Engineer: The target is an HMA domain-containing protein from Actinomycetota, and the binder is a small designed protein.
Target sequence: MNTETYTVTGMTCGHCAASVTEEISEIDGVANVDVVVETGAVTVTSTAPLDHAAVQAAVEEAGYALA
Starting binder sequence: PSLEELLRYARQAEFTSPREILDFAEMAAEQMIRERNFEGARKVRKAAEDLVREGYSFAEIARPIIYHLKRAIRIMEDRRAEAAGGKPPKHHHQ

The predicted pose of the binder on its target:
């Protein structure tokens, strides 16, 4: 398993975290997404390293920005 | 109004009261129900109700509503592609 932490800007609430989780979880190989709204930290567990562009696209689709 | 029209409105709207947001979320949910997207309807209603109750700014409440509209449109487009004889999509999140 690969684990990587991203910083997402613009999240202010649990519904924001849920949107980000939903979009990142659709990336092939994602097993878990953990979001800390207060810091913007998003920790993704996956079967292989994720393409940064795919993570960025998922975060932008949810309405936020990757730092 | 269509999901696409509702999305366009939500992106441009300057909501001035909690009532306007709740009314808009209800309109979005009703259109999602007409498209047989019951989960989307539940989610957009819950997001609006929770965030209004918790006192978030209207701009902050609009973001989840916009997201749920965008997702509902994606679901509707996938269903229309299937009805047009396309292959069954296997990229649904589960």
């Amino acid at each position: 398993m690969n684990t990587e932490t991203y910083t997402v800007t613009g999240m202010t609430c649990g519904h924001c975290a849920a949107s980000v989780t939903e979009e990142i979880s659709e990336i092939d190989g994602v097993a878990n997404v953990d979001v800390v709204v207060e810091t913007g930290a998003v920790t993704v567990t996956s079967t292989a390293p994720l393409d940064h562009a795919a993570v960025q696209a998922a975060v932008e689709e949810a309405g936020y920005a990757l730092a | 109004p269509s999901l696409e029209e509702l999305l366009r409105y939500a992106r441009q709207a300057e909501f001035t009261s909690p009532r306007e947001i709740l009314d808009f979320a209800e309109m979005a949910a009703e259109q999602m129900i007409r498209e047989r997207n019951f989960e989307g309807a539940r989610k957009v209603r819950k997001a609006a109700e929770d965030l209004v109750r918790e006192g978030y700014s209207f701009a902050e409440i609009a973001r989840p509503i916009i997201y749920h509209l965008k997702r509902a449109i994606r679901i509707m487009e996938d269903r229309r592609a299937e009805a047009a004889g396309g292959k069954p999509p296997k990229h649904h999140h589960q």
Structures and outcomes alike are computed here, from how a model scores the interface, and nothing has been measured. The first mutant has threonine in place of Tyr67, in the binder's helix 4. How does it compare with the starting design?

Analyst: It is strongly disfavored by the calculation, so the starting design remains the incumbent. There, the binder's Tyr67 packs against the target's Ser19, Glu23, Glu61 and Ala62 and hydrogen-bonds to Glu22 and Glu23. With threonine, the model finds no placement of the binder that it trusts, so no new contacts can be read. A likely reason is size: threonine is polar too, but much smaller and without an aromatic ring.

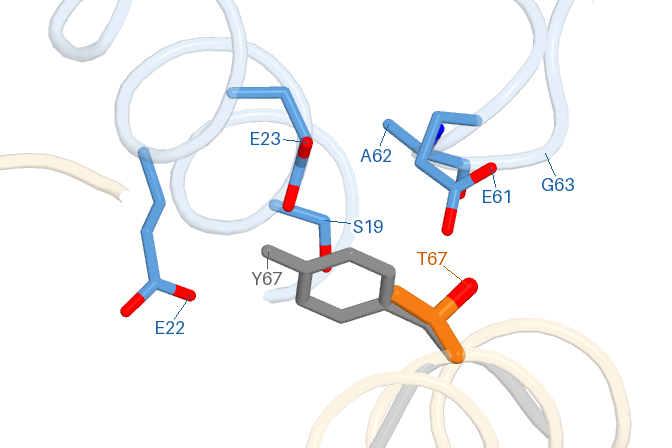
Threonine in place of the binder's Tyr67, laid onto the earlier design's pose, with the old side chain in gray, the new one in orange and the target's Ser19, Glu22, Glu23, Glu61, Ala62 and Gly63 in blue. Each close-up shows one of several predicted models, with close polar atoms joined by dashes; the discussion ignores those that don't recur across predictions.

Engineer: Next is histidine in place of Tyr56, which sits in the loop before helix 4. What does the mutation do?

Analyst: It is predicted to be neutral, and the incumbent stays. Tyr56 packs on the target's Thr12 and Cys13 and hydrogen-bonds to the backbone of Thr12. His56 keeps only a faint touch on those two residues, and elsewhere the binder's Tyr67 loses its packing on the target's Glu61. Since so much contact goes at no predicted cost, the tyrosine probably contributes little to the computed binding.

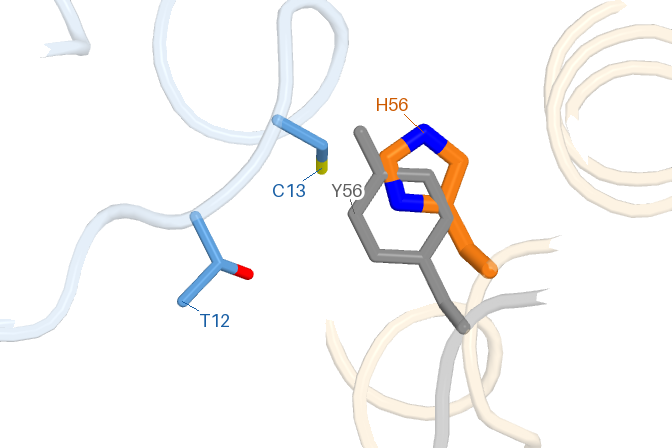
Histidine in place of the binder's Tyr56, with the target's Thr12 and Cys13.

Engineer: Back to position 67, this time with phenylalanine in place of Tyr67. The ring stays and the hydroxyl goes. Which way does that fall?

Analyst: The mutation is predicted to destabilize the complex, plainly though less severely than threonine does, and it is not carried forward. The tyrosine's hydrogen bonds to the target's Glu22 and Glu23 are ones phenylalanine's side chain cannot make. Again the model settles on no reliable pose, so the fate of the packing is unknown. The inference is that an aromatic ring without a polar group is not enough beside these glutamates.

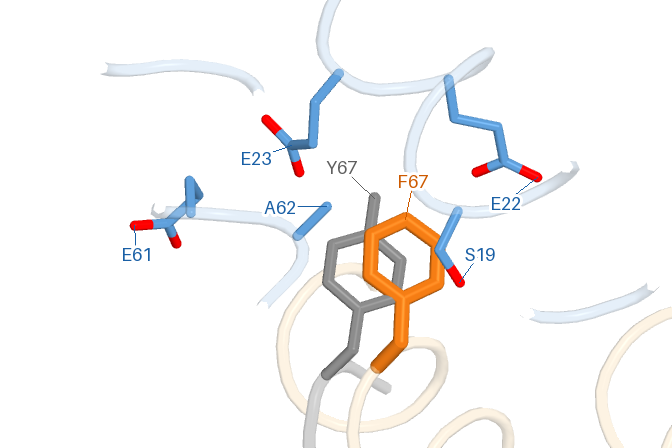
Phenylalanine in place of the binder's Tyr67, with the target's Ser19, Glu22, Glu23, Glu61 and Ala62.

Engineer: Now glutamine in place of Arg63, near the start of helix 4. That removes a positive charge. Does it matter?

Analyst: The calculation hardly separates this mutant from the incumbent, which is kept. Arg63 packs on the target's Tyr64 and hydrogen-bonds to the backbone of Gly10. Gln63 still packs on Tyr64 but loses the bond to Gly10. Nearby, the binder's Tyr67 trades packing on Glu61 for packing on Glu22. Arg63 makes no salt bridge with the target, which may be why losing its charge costs nothing in the prediction.

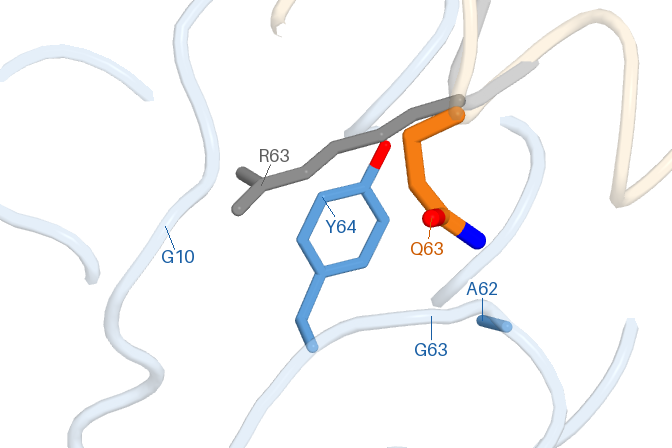
Glutamine in place of the binder's Arg63, with the target's Gly10, Ala62, Gly63 and Tyr64.

Engineer: In helix 3, the next mutant has leucine in place of Asp50, so a charged side chain becomes a greasy one of similar size. How does it fare?

Analyst: It is predicted to be highly deleterious, and the incumbent stands. Asp50 has one listed contact, a hydrogen bond to the target's His15. Leucine's side chain cannot form it, and the model no longer places the complex with any confidence. The probable cause is the loss of a polar partner for that histidine.

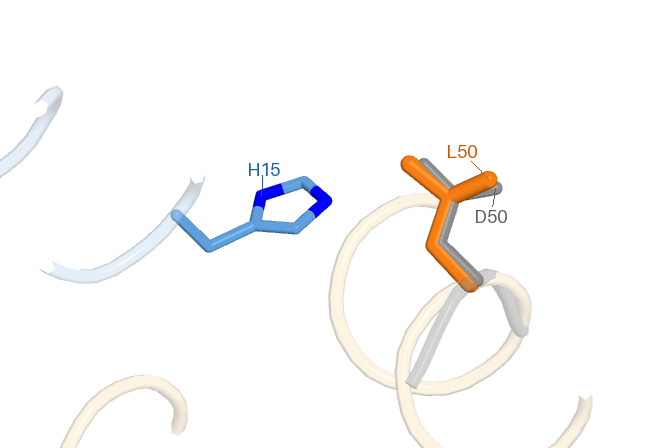
Leucine in place of the binder's Asp50, laid onto the earlier design's pose, with the target's His15.

Engineer: Position 67 once more, with histidine in place of Tyr67. It is a smaller ring, but a polar one. What does the calculation say?

Analyst: It favors the mutation by a clear margin, and the histidine mutant becomes the incumbent. His67 hydrogen-bonds to the target's Ser19 and Glu23 and packs on Ser19, Glu22, Glu23 and Ala62. It gives up the tyrosine's hydrogen bond to Glu22 and its packing on Glu61, and gains the bond to Ser19. Histidine is both aromatic and polar, a pairing that threonine and phenylalanine each only half supply, and that may be what suits this site.

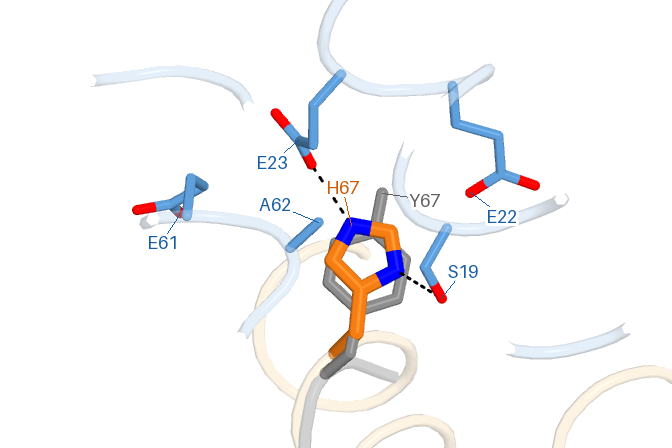
Histidine in place of the binder's Tyr67, with the target's Ser19, Glu22, Glu23, Glu61 and Ala62.

Engineer: On that new incumbent, consider valine in place of Pro64, in helix 4. Is the proline worth keeping?

Analyst: Not by this prediction: the mutation is expected to stabilize the complex by a large margin, and Val64 is carried forward. Its own contact hardly changes, since proline and valine both pack on the target's His15. Around it, the binder's Glu60 gains a hydrogen bond to Thr12 and Arg63 gains packing on Gly63, while Arg63 loses its bond to the Gly10 backbone and Arg71 its packing on Glu22. Those mixed changes don't account for so large a gain. Proline generally fits poorly within a helix, so the benefit may come from the helix itself.

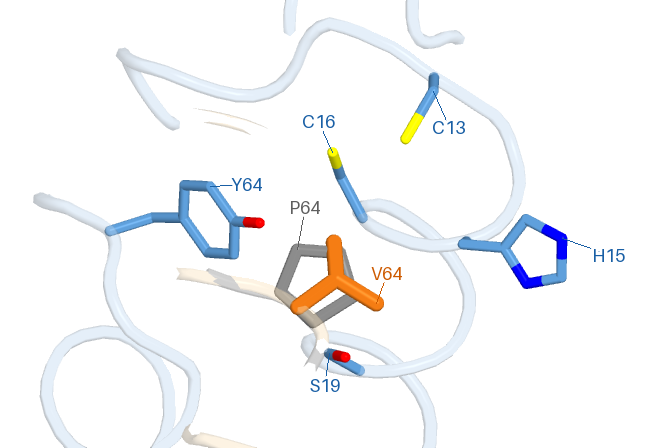
Valine in place of the binder's Pro64, with the target's Cys13, His15, Cys16, Ser19 and Tyr64.

Engineer: With valine at 64, phenylalanine is tried in place of His67. Does the ring alone suffice in this background?

Analyst: No, the mutant is strongly disfavored, and His67 stays. In the incumbent, His67 hydrogen-bonds to the target's Ser19 and Glu23 and packs on Ser19, Glu23 and Ala62. Phenylalanine's side chain can offer no such hydrogen bonds, and the model returns no dependable pose. As when it replaced tyrosine, the missing polarity is the likely fault.

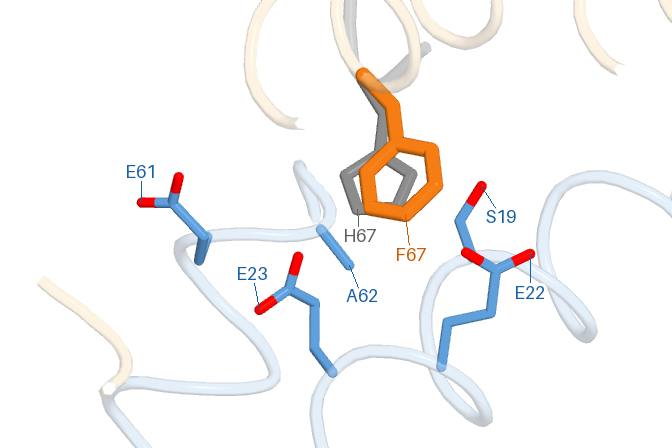
Phenylalanine in place of the binder's His67, with the target's Ser19, Glu22, Glu23, Glu61 and Ala62.

Engineer: What about isoleucine in place of the binder's Glu60, at the start of helix 4? A charge is exchanged for a hydrophobic side chain.

Analyst: That is predicted to be beneficial, clearly so, and the isoleucine mutant is the new incumbent. Glu60 both packs on the target's Thr12 and hydrogen-bonds to it. Ile60 keeps the packing and loses the bond. The contact list alone would not foretell an improvement, but a plausible reading is that a hydrophobic side chain suits this spot better than a charged one.

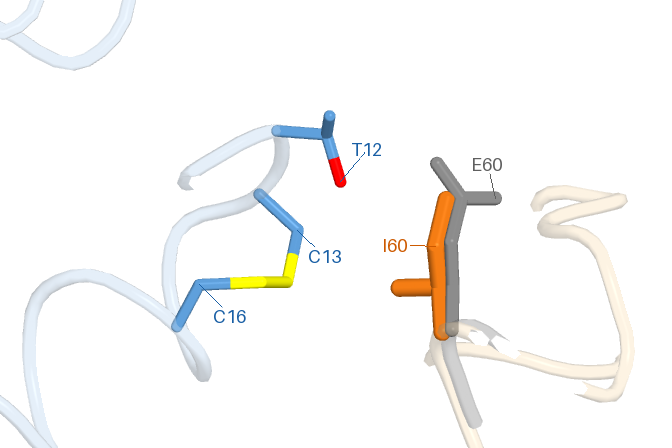
Isoleucine in place of the binder's Glu60, with the target's Thr12, Cys13 and Cys16.

Engineer: Asp50 comes up again, now with threonine in its place. Threonine can still hydrogen-bond. Is that enough?

Analyst: Apparently not: the mutation is predicted to destabilize the complex badly, and the incumbent keeps Asp50. The aspartate's hydrogen bond to the target's His15 is the contact at stake, and with threonine no pose is credible enough to show whether any bond survives. Threonine is polar but uncharged, so the aspartate's negative charge may matter here.

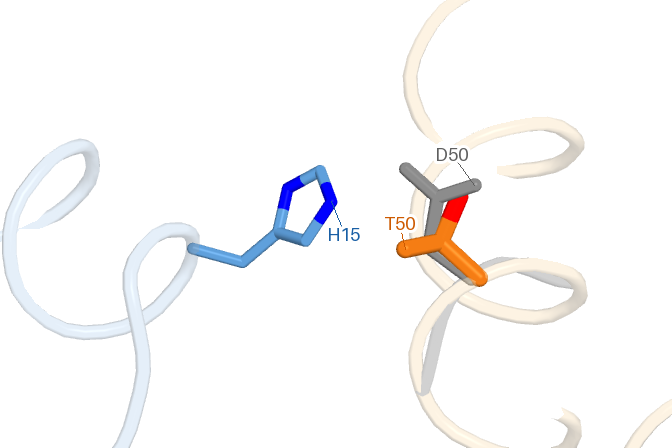
Threonine in place of the binder's Asp50, laid onto the earlier design's pose, with the target's His15.

Engineer: Further along helix 4, glutamate replaces Arg71. The charge is reversed. What follows?

Analyst: A heavy predicted loss, so Arg71 is retained. The arginine forms salt bridges with the target's Glu22, Glu23 and Glu26 and packs on Glu22. Glutamate would bring a negative charge to three others, and repulsion is the natural explanation for the model failing to find a convincing complex.

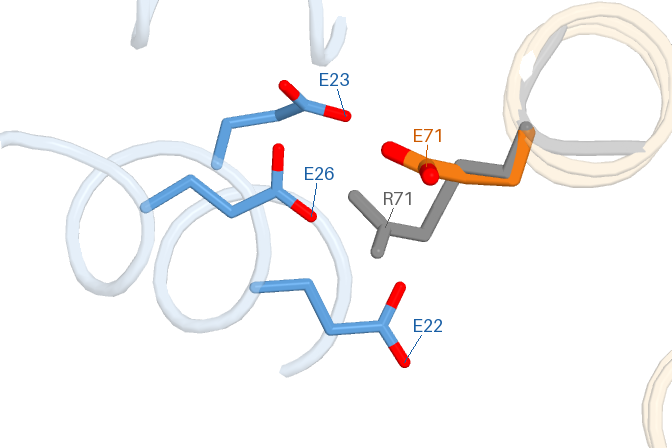
Glutamate in place of the binder's Arg71, laid onto the earlier design's pose, with the target's Glu22, Glu23 and Glu26.

Engineer: A subtler mutant: isoleucine in place of Leu51, in helix 3. Both are hydrophobic and equal in size. Does the calculation tell them apart?

Analyst: Sharply. The mutation is predicted to be very deleterious and is dropped. Leu51 packs on the target's Cys13 and His15, whereas Ile51 only grazes His15. Elsewhere, the binder's Arg63 gains a hydrogen bond to the Gly10 backbone and Tyr56 loses its bond to the Thr12 backbone. With size and hydrophobicity matched, the difference probably lies in the side chain's shape, as isoleucine branches closer to the backbone.

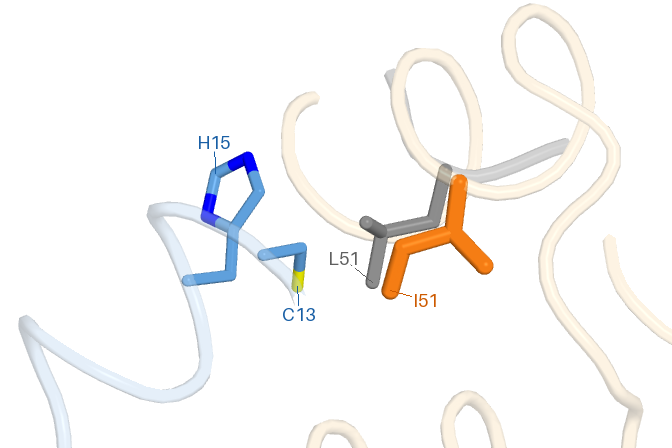
Isoleucine in place of the binder's Leu51, with the target's Cys13 and His15.

Engineer: At position 64, isoleucine now takes the place of Val64, adding one carbon. Is there room for it?

Analyst: The calculation disfavors it, by a plain margin, and valine remains. Val64 packs on the target's His15; Ile64 does the same and also reaches Cys16. An added contact with a poorer result is something the contacts don't explain, though the extra bulk may fit less well.

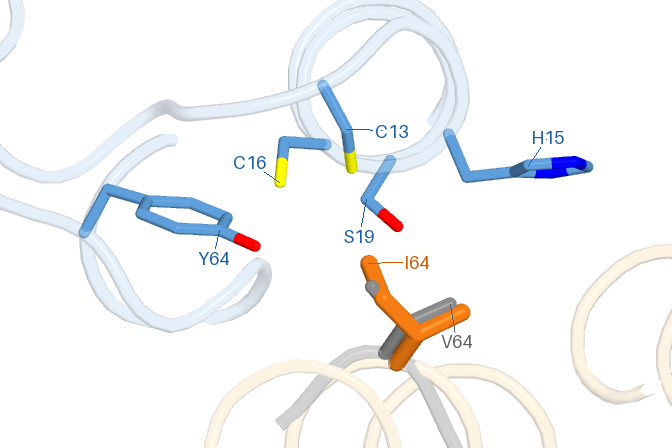
Isoleucine in place of the binder's Val64, with the target's Cys13, His15, Cys16, Ser19 and Tyr64.

Engineer: Then asparagine in place of His67, which is polar but has no ring. How does that one come out?

Analyst: It is strongly disfavored, and the incumbent holds. His67's hydrogen bonds to the target's Ser19 and Glu23 and its packing on Ser19, Glu23 and Ala62 all go. Asn67 hydrogen-bonds to the backbone of Ala62 instead. The binder's Val64 also loses its packing on His15, and Lys70 its salt bridge with Glu61. Asparagine is smaller and not aromatic, so polarity alone seems insufficient, as it was with threonine.

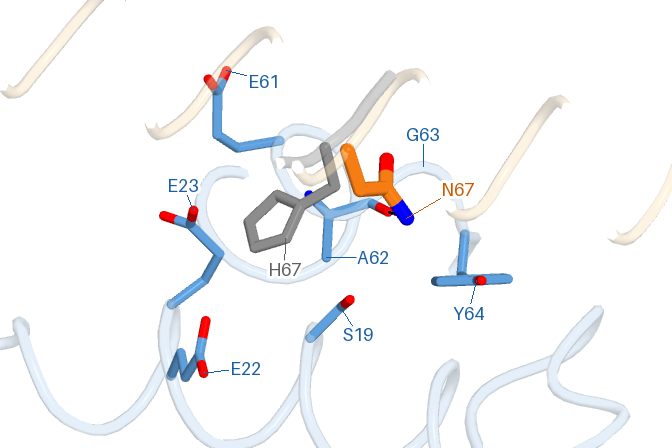
Asparagine in place of the binder's His67, with the target's Ser19, Glu22, Glu23, Glu61, Ala62, Gly63 and Tyr64.

Engineer: Position 64 again, with methionine in place of Val64. It is longer and more flexible. Any better?

Analyst: Far from it: the complex is predicted to be much less stable, and valine is kept. Met64 has only marginal contact with the target's His15, where Val64 packs properly. The binder's Lys70 gains packing on Glu61, without rescuing the prediction. The longer side chain probably doesn't suit a site that valine fills.

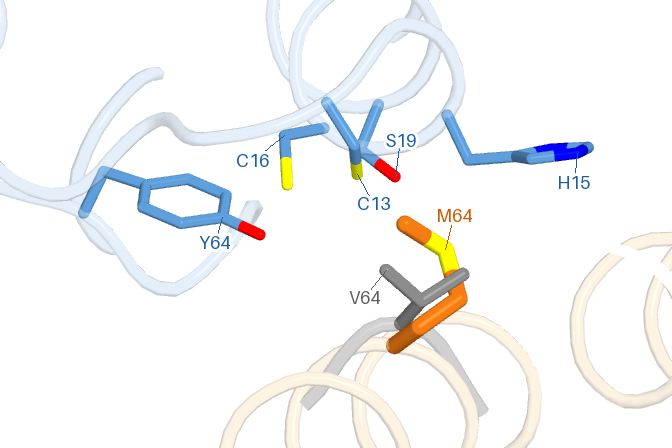
Methionine in place of the binder's Val64, with the target's Cys13, His15, Cys16, Ser19 and Tyr64.

Engineer: At the very end of the chain, valine replaces Gln94. Does the tail have a say?

Analyst: Little, it seems: the mutation is predicted to be neutral, and the incumbent is unchanged. Gln94 hydrogen-bonds to the target's Glu61 through its own backbone, not its side chain. Val94 holds no lasting contact. Losing that bond without a predicted penalty suggests the chain end adds little.

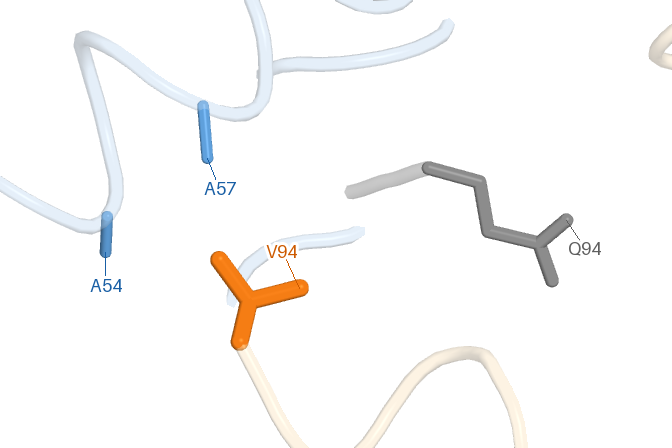
Valine in place of the binder's Gln94, with the old binder laid onto the new pose and the target's Ala54 and Ala57.

Engineer: And methionine in place of Lys70, in helix 4? The length is similar, but the charge is gone.

Analyst: The mutant is predicted to be severely destabilized, so Lys70 stays. The lysine makes a salt bridge with the target's Glu61 and hydrogen-bonds to that residue's backbone. Met70 merely packs on Glu61. Losing a positive charge opposite a glutamate is the likely reason.

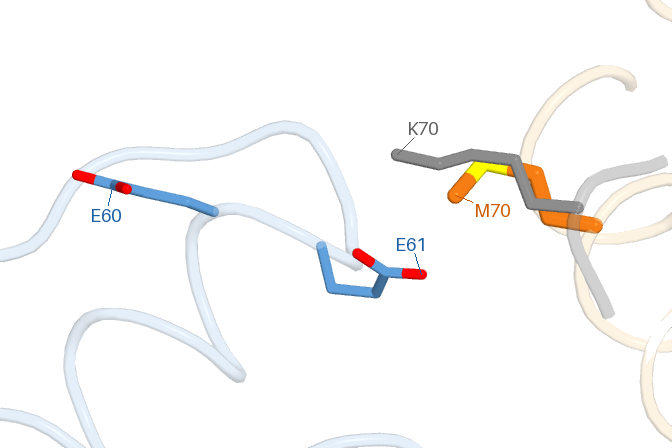
Methionine in place of the binder's Lys70, with the target's Glu60 and Glu61.

Engineer: Which design stands as the best, then?

Analyst: The one carrying histidine at 67, valine at 64 and isoleucine at 60. It is predicted to be far better than the starting design, with a confidently modelled interface.
Final binder sequence: PSLEELLRYARQAEFTSPREILDFAEMAAEQMIRERNFEGARKVRKAAEDLVREGYSFAIIARVIIHHLKRAIRIMEDRRAEAAGGKPPKHHHQ

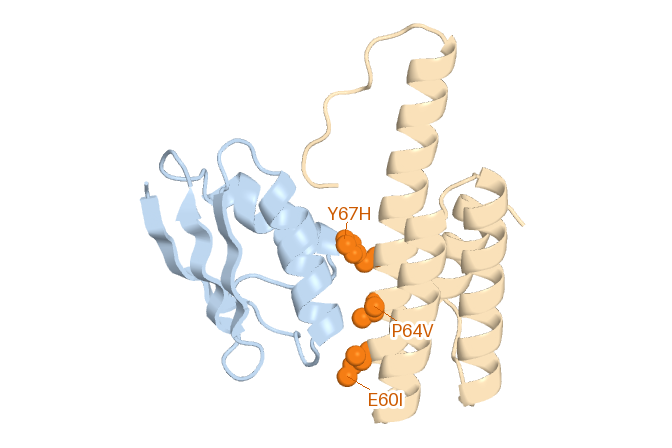
The whole final complex, with the target in pale blue, the binder in pale orange and the side chains that differ from the start as orange spheres.

Engineer: What does this target want from a binder?

Analyst: The predictions favor three things. First, positive charge facing the target's acidic residues, Glu22, Glu23, Glu26 and Glu61. Arg71 and Lys70 supply it, and neither a reversed charge at 71 nor a neutral side chain at 70 is tolerated. Lys43 and Arg74 form salt bridges there too, but no mutation tests them.

Second, a side chain at 67 that is both aromatic and polar. Histidine is preferred to tyrosine, while phenylalanine, threonine and asparagine all do worse than the residue they replace.

Third, a close match around the target's His15. Aspartate at 50 outdoes leucine and threonine, and leucine at 51 outdoes even isoleucine. At 64, valine is preferred to proline, isoleucine and methionine, so a modest hydrophobic side chain looks best. Nearby, at 60, isoleucine against Thr12 is favored over glutamate, though it is the only alternative tried.

Positions 56, 63 and 94 look permissive, each on the evidence of a single mutation, so they are reasonable places to change for other reasons. What to avoid is negative charge near the glutamates, loss of the polar group or the ring at 67, and extra bulk at 64. A count of contacts is a weak guide: isoleucine at 64 adds one and is disfavored, while isoleucine at 60 loses a hydrogen bond and is favored.